Reading substitutions in a minibinder against a mycobacterial universal stress protein

An aspartate stands at the head of an otherwise hydrophobic strand in the target, a universal stress protein from Mycobacterium. A 72-residue minibinder is modelled against this strand and its surroundings. All structures and binding changes here are computed, not measured.

Target sequence: MSAYQTLVVGTDGSPTSLRAVQRAAEIAAESNARLIIATGHSSSSSAEHKSSAILREASDRARAAGAKNVEQQSIRGSPAHALVDLAHQVKADLLVVGRVGLDPIIGRLASVPGNVSRRAQTDVLIVNTTASTS

Starting binder: MLYRFHLVANNGDELPLKPDLSDKQIKRTARRVAKNLGYSRVDVKQDGDRVYVYYYDKNGRLVARATLEALQ

Predicted complex (target, then binder):
Amino acid sequence: MSAYQTLVVGTDGSPTSLRAVQRAAEIAAESNARLIIATGHSSSSSAEHKSSAILREASDRARAAGAKNVEQQSIRGSPAHALVDLAHQVKADLLVVGRVGLDPIIGRLASVPGNVSRRAQTDVLIVNTTASTS
Amino acid sequence: MLYRFHLVANNGDELPLKPDLSDKQIKRTARRVAKNLGYSRVDVKQDGDRVYVYYYDKNGRLVARATLEALQ
């Protein structure tokens, strides 16, 4: 049984990033942990609708994987900093990020998991999102 | 002596831990990770300046490995 109580996972809604959501949800299900799903958005109204759609699909995926305590959060600014700040604010004990697909705006995908791992004070799980599972 | 803990699961997931570990913390940390991630058994093997950790599920299948390299 997992010992984690509060997890934060980031997603951009891509199929690859949703693999990170599913993995986080599986872990949360083992311990009935609180799972907070976070996505970034710009401040436009169309971005708000897109963020809501992303969070809805990710939550459905998480509940299908067995997570019962699912929360949603929109974040702004740099994805690595914003995720770490959120994890601190909610006292998360596990931060889950995908290796690819977490930062589509910047295009430096190899550095985002490293930036999160370096800044976070929690355990950081980097989910392999680079290949289709079969 | 300090060791950098980095777990890689068979599916490619990674868990790089901080802070670095003393000799005395290695087995305790390896067991904490197994408990936290739901692994059923852990074997720790030292080979010179490196420590290898093997994680198994409840069916006895190897599911993750960690390497710990001595830092100077």
């Amino acid at each position: 049984m997992s010992a984690y109580q509060t997890l934060v996972v980031g997603t951009d809604g891509s199929p690859t990033s949703l693999r990170a959501v599913q993995r986080a949800a599986e872990i949360a299900a083992e311990s009935n942990a609180r799972l907070i799903i976070a996505t970034g958005h710009s401040s436009s109204s169309s971005a708000e609708h897109k963020s809501s759609a992303i969070l809805r699909e990710a939550s459905d995926r998480a509940r299908a994987a067995g997570a019962k305590n699912v929360e949603q959060q929109s974040i702004r600014g740099s994805p690595a900093h914003a995720l770490v700040d959120l994890a601190h604010q909610v006292k998360a004990d596990l931060l889950v990020v995908g290796r690819v697909g977490l930062d589509p705006i910047i295009g430096r995908l190899a550095s985002v998991p490293g930036n999160v791992s370096r800044r976070a004070q929690t355990d950081v799980l980097i989910v392999n999102t680079t290949a289709s599972t079969s | 002596m300090l060791y950098r803990f980095h777990l890689v699961a068979n599916n490619g997931d990674e868990l790089p831990l901080k802070p670095d570990l003393s000799d005395k913390q290695i087995k305790r940390t390896a067991r904490r990770v197994a408990k936290n991630l739901g692994y059923s058994r852990v074997d720790v093997k030292q080979d010179g300046d490196r420590v290898y950790v093997y994680y198994y599920d409840k069916n006895g299948r190897l599911v993750a490995r960690a390497t710990l390299e001595a830092l100077q």

The binder's second strand pairs with the target's backbone at I126, and its helix reaches target Y4 and D123. Each mutant is compared with the parent sequence, the best design so far. Substitutions always belong to the binder.

How does predicted affinity change with E14L and L15H? Prediction: It falls sharply, and no reliable complex emerges. In the parent, strand residue E14 forms a salt bridge with target R99, and L15 rests on target L125. Losing the charge or making the hydrophobic neighbour polar could each be responsible.

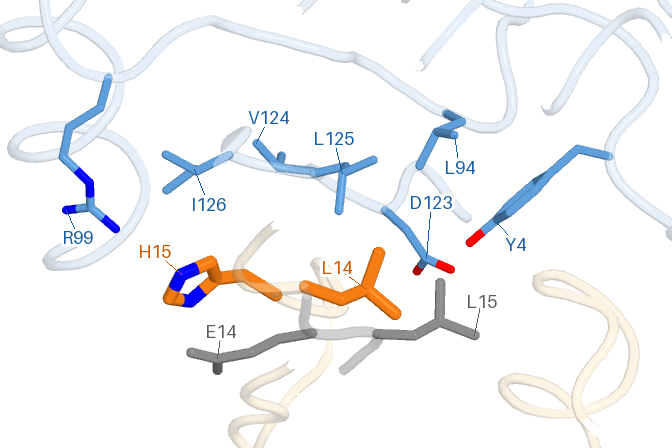
E14L and L15H near target R99 and L125, with old side chains gray, new ones orange and target residues blue. The close-ups each come from a single predicted structure, whose polar contacts are dashed; the text counts only contacts that most of the models share.

Would you keep D13N or drop it? Prediction: Drop it; modelled binding suffers badly, with no dependable pose. Strand residue D13 touches target V127, hydrogen-bonds to the backbone of N128 and forms a salt bridge with R23. Asparagine has a similar shape but no charge, suggesting that this parent needs the bridge.

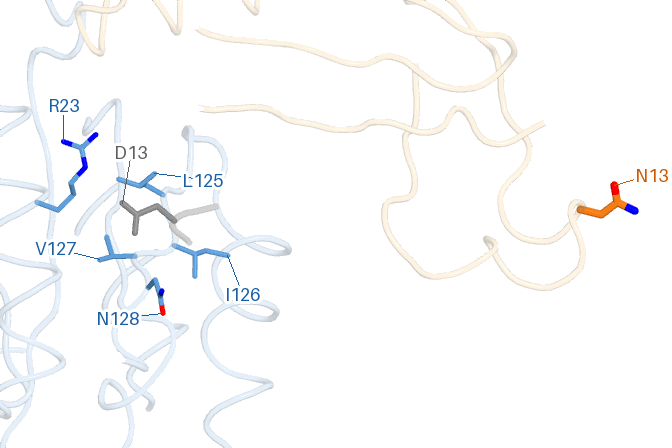
D13N laid onto the parent's pose, near target R23, V127 and N128.

Is G12S worth making? Prediction: Probably not; a large loss of binding is expected, and the placement becomes uncertain. G12 only grazes target R99, I126 and N128, which explains little. The strand may need glycine's small size or backbone freedom here.

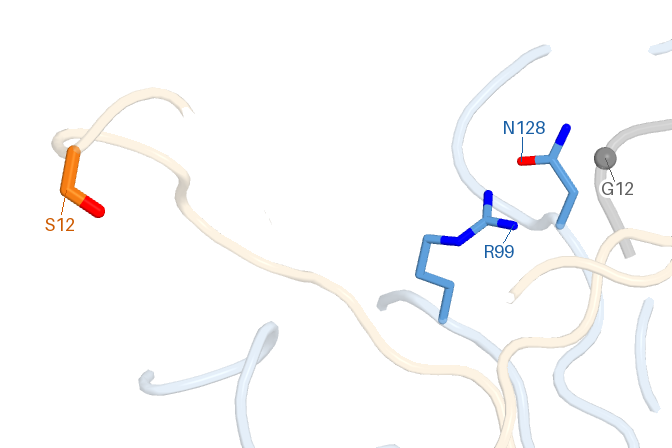
G12S laid onto the parent's pose, near target R99 and N128.

Is binding preserved, improved or reduced by P16Y, K35R and K45R? Prediction: Improved, and this mutant becomes the parent sequence. P16 lies against target I126; Y16 also reaches A110 and forms a backbone hydrogen bond with V124. Proline lacks an amide hydrogen, so replacing it plausibly extends the strand pairing. Neither new arginine makes a steady contact, though no substitution is tested alone. The pose shifts: binder K18 and L37 gain backbone hydrogen bonds to target D123 and R23 respectively, while binder N36 loses its bond to S2.

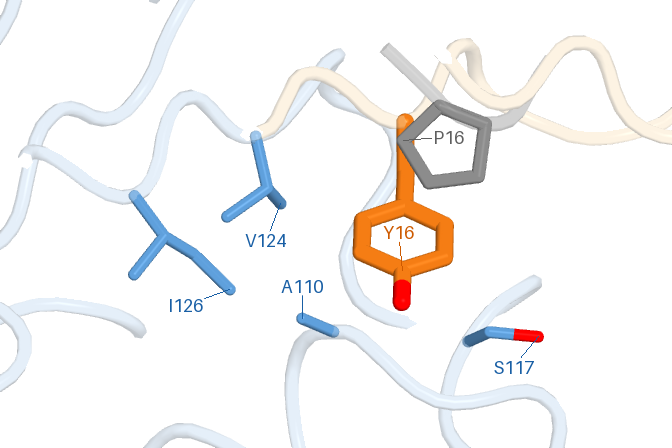
P16Y with target A110, S117, V124 and I126.

Do D13K, L15Y and L71Y together hurt binding? Prediction: Yes, severely in the model, which finds no convincing arrangement. The original residues touch target V127, L125 and V112 respectively. Lysine brings positive charge near target R23, and either tyrosine may be too bulky, but these effects cannot be separated.

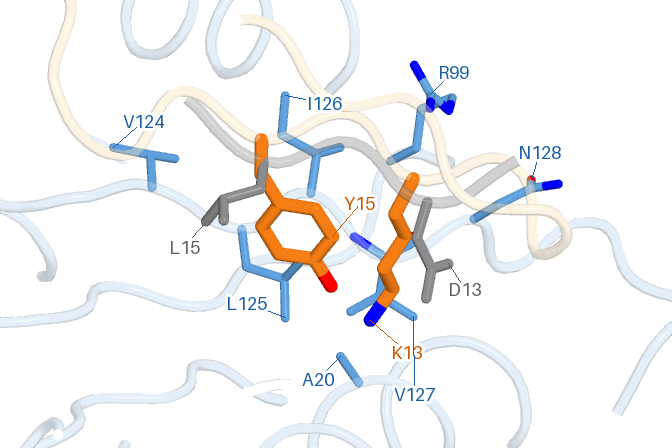
D13K and L15Y laid onto the parent's pose, near target L125, V127 and N128.

Do N11G and N36D make the binder bind better? Prediction: No, computed binding is far worse, without a trustworthy pose. The backbone of loop residue N11 bonds to target N128, and helix residue N36 leans on target Y4. Glycine may loosen the loop, or a charge may sit poorly against the aromatic ring.

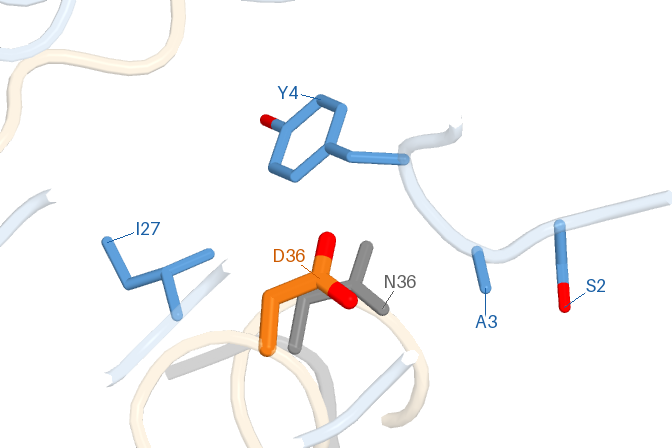
N36D laid onto the parent's pose, near target S2, A3 and Y4.

What happens to affinity with L2R and E14D? Prediction: Predicted affinity falls. Position 2 has no lasting target contact in either form. D14 keeps the salt bridge to target R99 and the backbone bond to I126, but no longer packs against R99. The shorter side chain is the likelier cause, and a new bond from binder R4 to the backbone of target S117 does not compensate.

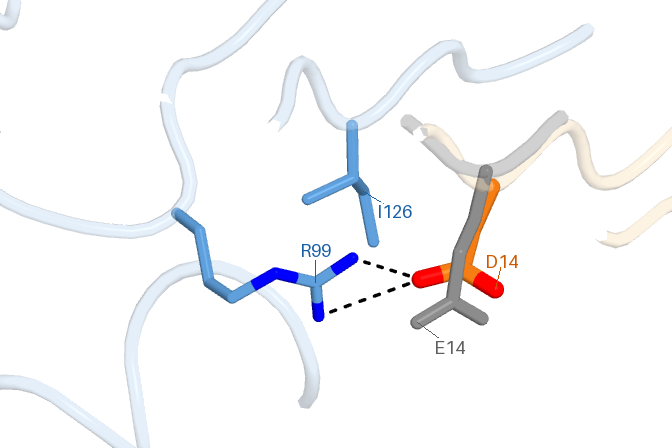
E14D with target R99 and I126.

Should the mutant with L17A and L37I be kept or dropped? Prediction: Either way; modelled binding hardly shifts, so the parent stays. A17 gives up leucine's packing on target D123, and I37 loses the backbone bond to R23, only brushing Y4, R23 and I27. Gains elsewhere, including binder Y16 on target S117 and P19 on Q121, may offset these losses.

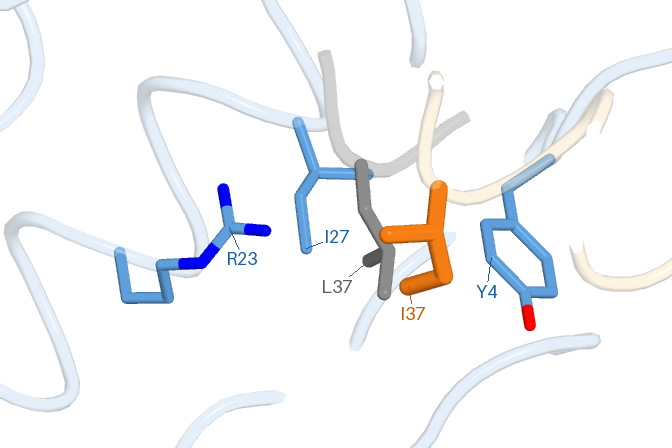
L37I with target Y4, R23 and I27.

Are R4M and N36W worthwhile? Prediction: Probably not; binding is predicted to fall steeply. On the binder's first strand, methionine cannot replace the hydrogen bond from R4 to the backbone of target A110. W36 still touches target Y4, but binder D13 leaves V127 and L37 loses its bond to R23, perhaps because the large ring unsettles the fit.

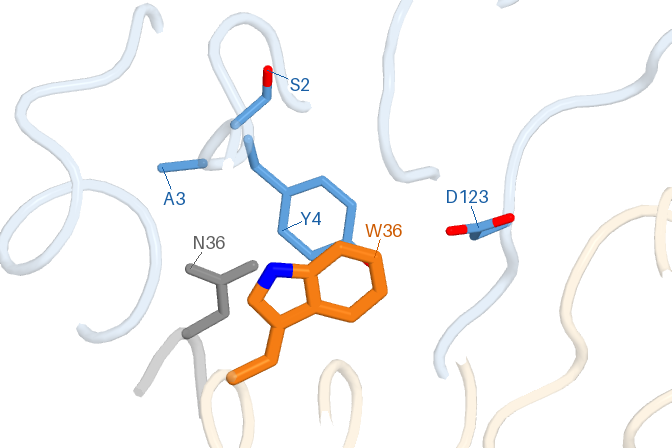
N36W with target S2, A3, Y4 and D123.

Do K18M, R32L and L37R preserve, improve or reduce binding? Prediction: Greatly reduced, with no credible complex. In the parent, K18 lies on target Q121 and T122, R32 skims S2 and D123, and the backbone of L37 bonds to R23. The mutant removes positive charges near the acidic D123 and adds one near the basic R23; either could be unfavorable.

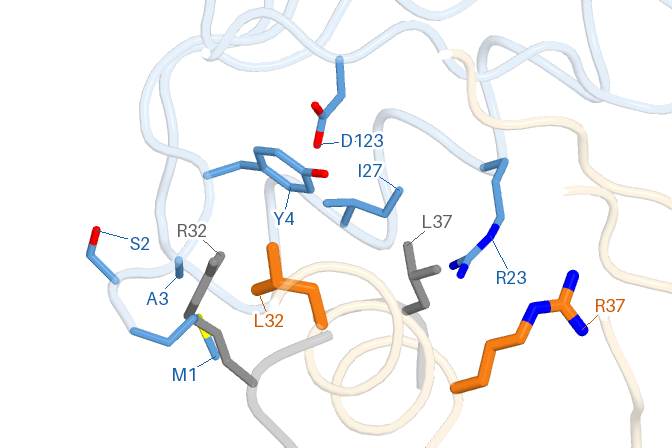
R32L and L37R with target residues including Y4, R23, I27 and D123.

Before ordering D13N on the present parent, should we expect it to hurt binding? Prediction: No, it helps in the model and is carried forward. N13 keeps the contact with target V127 and the bond to the backbone of N128. Binder Y16 gains packing on target S117, and K18 a bond to the backbone of A120. Unlike in the starting design, D13 in this parent has no salt bridge to R23, which may explain why its charge is now expendable.

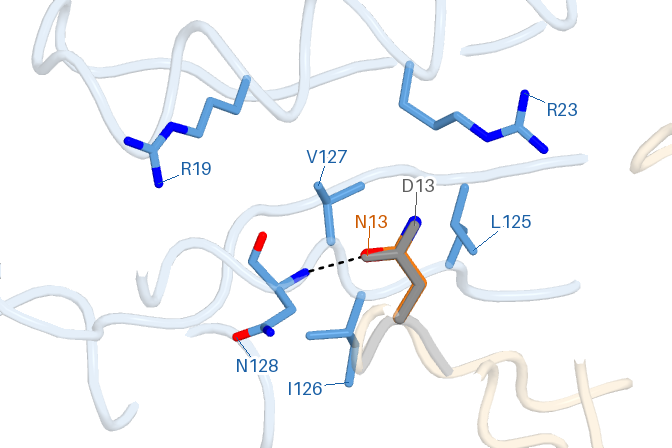
D13N with target R23, V127 and N128.

Do L21I and L37F strengthen binding? Prediction: Yes, computed binding goes up, and both enter the parent sequence. Loop position 21 has no steady contact before or after. F37 trades leucine's backbone bond to target R23 for packing against Y4, I27 and L125. An aromatic ring suits this hydrophobic patch and probably drives the gain, although it is not tested alone.

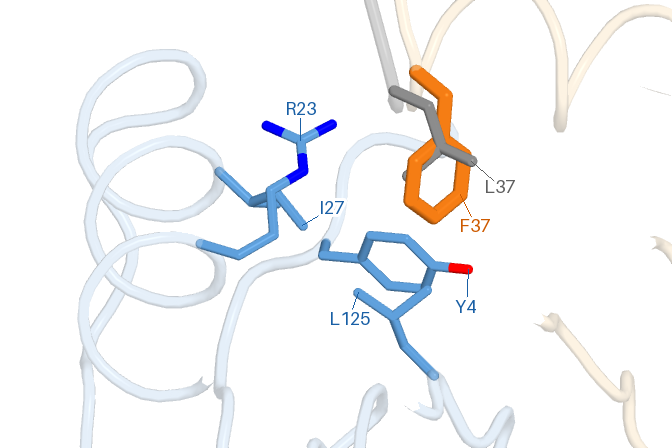
L37F with target Y4, R23, I27 and L125.

What change in affinity follows E14I and L17S? Prediction: Predicted affinity drops steeply, and the binder adopts a different pose. I14 touches target I126 and bonds to R99 through its backbone, but the salt bridge and the backbone pairing with I126 are gone. S17 leaves target D123 for hydrogen bonds to S117 and V124. These new bonds apparently cannot replace the original arrangement.

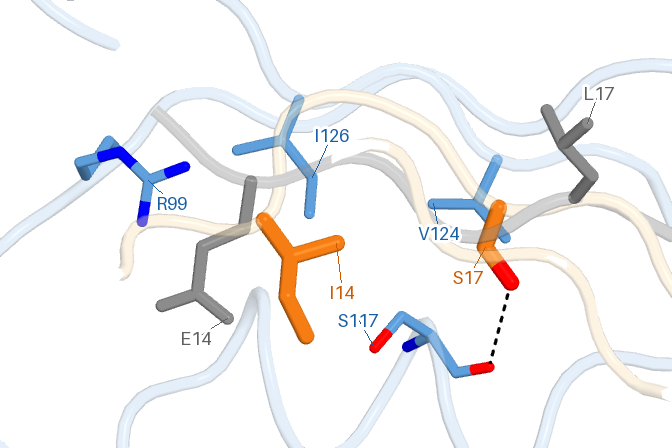
E14I and L17S near target R99, S117, V124 and I126, with the old binder laid onto the new pose.

Keep R35D or drop it? Prediction: Either; expected binding is about the same, and the parent is retained. R35 merely brushes target S2, and D35 merely brushes M1. This helix position seems too peripheral for charge reversal to matter.

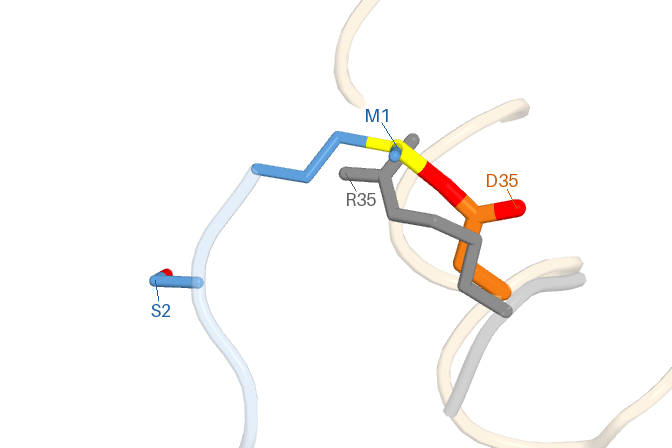
R35D with target M1 and S2.

Is it worth combining N11H, Y16W and K18L? Prediction: Probably not; the model gives much weaker binding in a different pose. H11 loses the bond to target N128. W16 abandons S117, I126 and the pairing with V124 for Y4, L94 and L125. L18 touches target D123 without lysine's backbone bond. Fresh hydrophobic contacts seem a poor exchange for the strand's alignment.

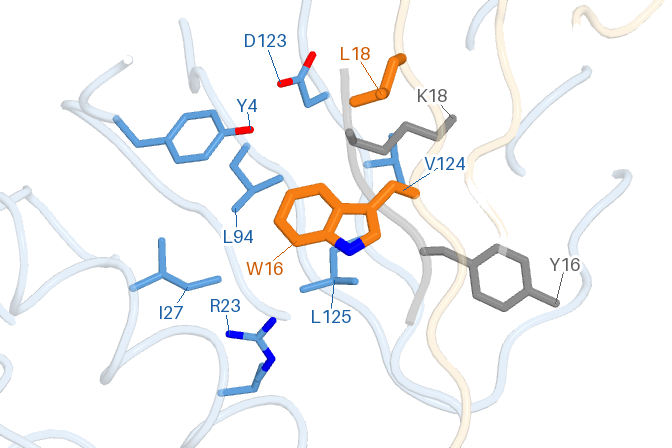
Y16W and K18L near target Y4, L94, D123 and L125, with the old binder laid onto the new pose.

Is binding preserved, improved or reduced after K18Y? Prediction: Preserved in the model; the parent is unchanged. Y18 keeps lysine's contacts with target Q121, T122 and D123 and adds S117 and R118, so a positive charge appears unnecessary here. The extra packing may be cancelled as binder R4 nears the like-charged target R118 and Y16 moves from S117 to P113 and G114.

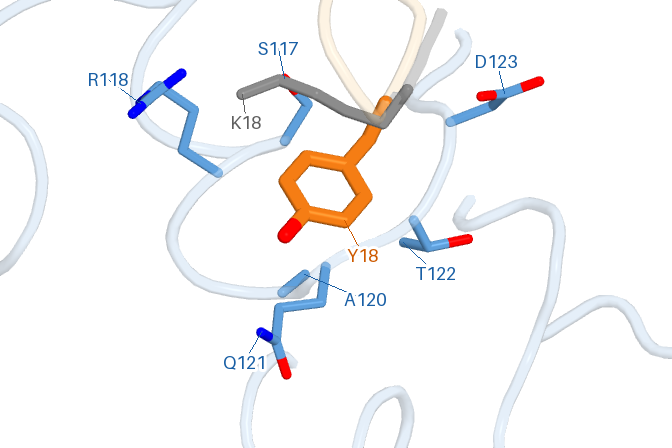
K18Y with target S117, R118, Q121, T122 and D123.

Would L15N and L17Q harm binding? Prediction: Yes, predicted binding suffers greatly. Both leucines lose their packing, on target L125 and D123 respectively. The strand appears to slip: N15 now pairs with target I126, N13 pairs with N128 and leaves V127, and E14 bridges to R23. Polar side chains may fail to hold it in register.

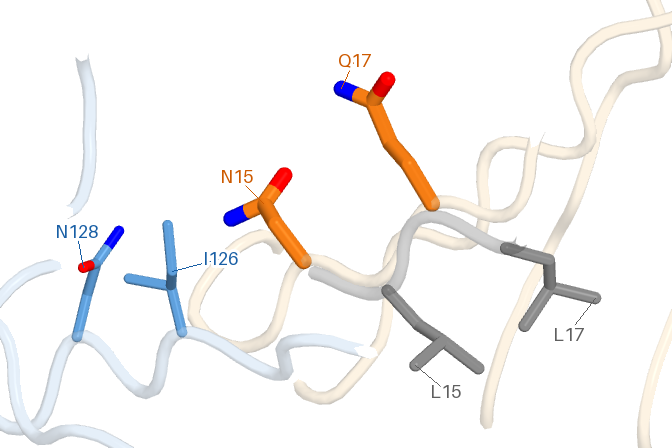
L15N and L17Q near target I126 and N128, with the old binder laid onto the new pose.

Do Y16L, R35F and N36W improve binding? Prediction: No, it is modelled as far weaker. L16 keeps the pairing with target V124 and touches L109 and I126, but loses S117. F35 makes no stable contact. W36 stays on target Y4 but loses asparagine's bond to the backbone of S2, while binder F37 leaves Y4 and N13 leaves V127. Crowding by tryptophan is plausible but unproven.

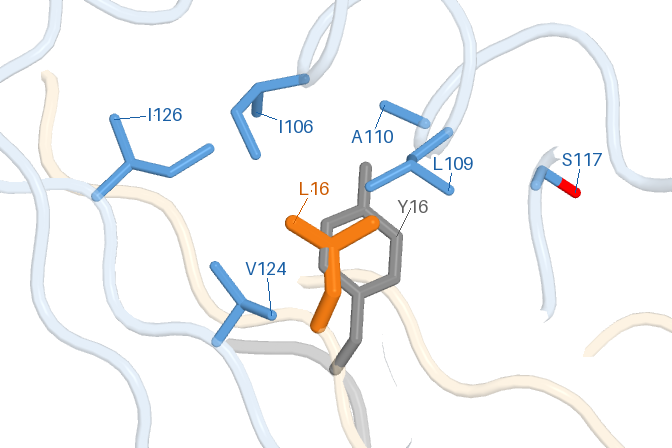
Y16L with target L109, S117, V124 and I126.

How does affinity respond to E14P, L15Y and Y16L? Prediction: Computed affinity falls heavily, leaving no reliable pose. Proline removes the charge facing target R99 and the amide hydrogen available for pairing with I126. The other substitutions alter side chains resting on target L125, S117 and I126, so the blame may be shared.

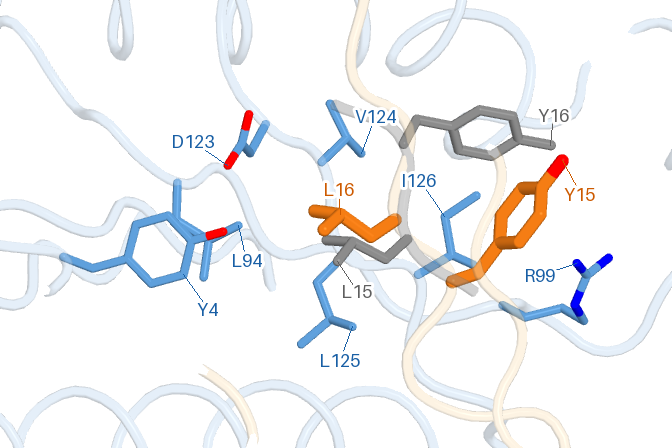
Y16L and L15Y laid onto the parent's pose, near target V124, L125 and I126.

The best design carries D13N, P16Y, L21I, K35R, L37F and K45R. It is predicted to bind far better than the start, with a confidently modelled interface.

Final binder: MLYRFHLVANNGNELYLKPDISDKQIKRTARRVARNFGYSRVDVRQDGDRVYVYYYDKNGRLVARATLEALQ

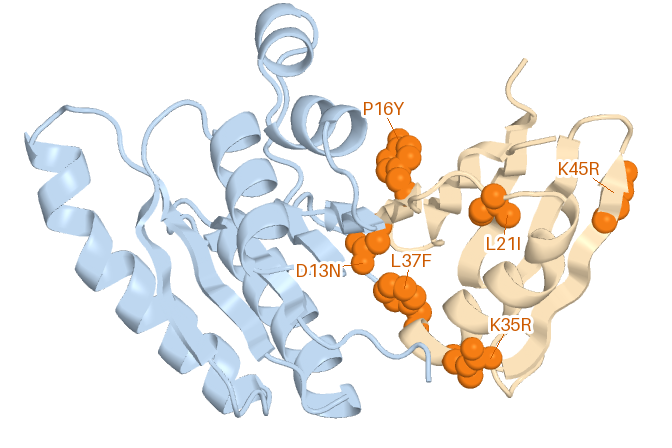
The final complex, with the target pale blue, the binder pale orange and side chains that differ from the start as orange spheres.

The predictions favor a binder strand paired with target V124 and I126. Along it, they favor glycine at 12, glutamate at 14 to reach target R99, leucine at 15 against L125, and tyrosine at 16 over S117 and I126. Position 13 prefers asparagine once the salt bridge to target R23 is absent. Position 18 accepts lysine or tyrosine while its backbone bonds to D123. On the helix, the favored design sets F37 against target Y4, I27 and L125, the small, polar N36 beside S2 and Y4, and R32 in a salt bridge with D123; position 35 tolerates either charge.

The predictions argue against serine at 12 and, less certainly because the substitutions come in groups, against shortening or neutralizing E14, placing polar or bulky residues at 15, and putting tryptophan at 36. Above all, they disfavor new contacts that come at the cost of the strand's register.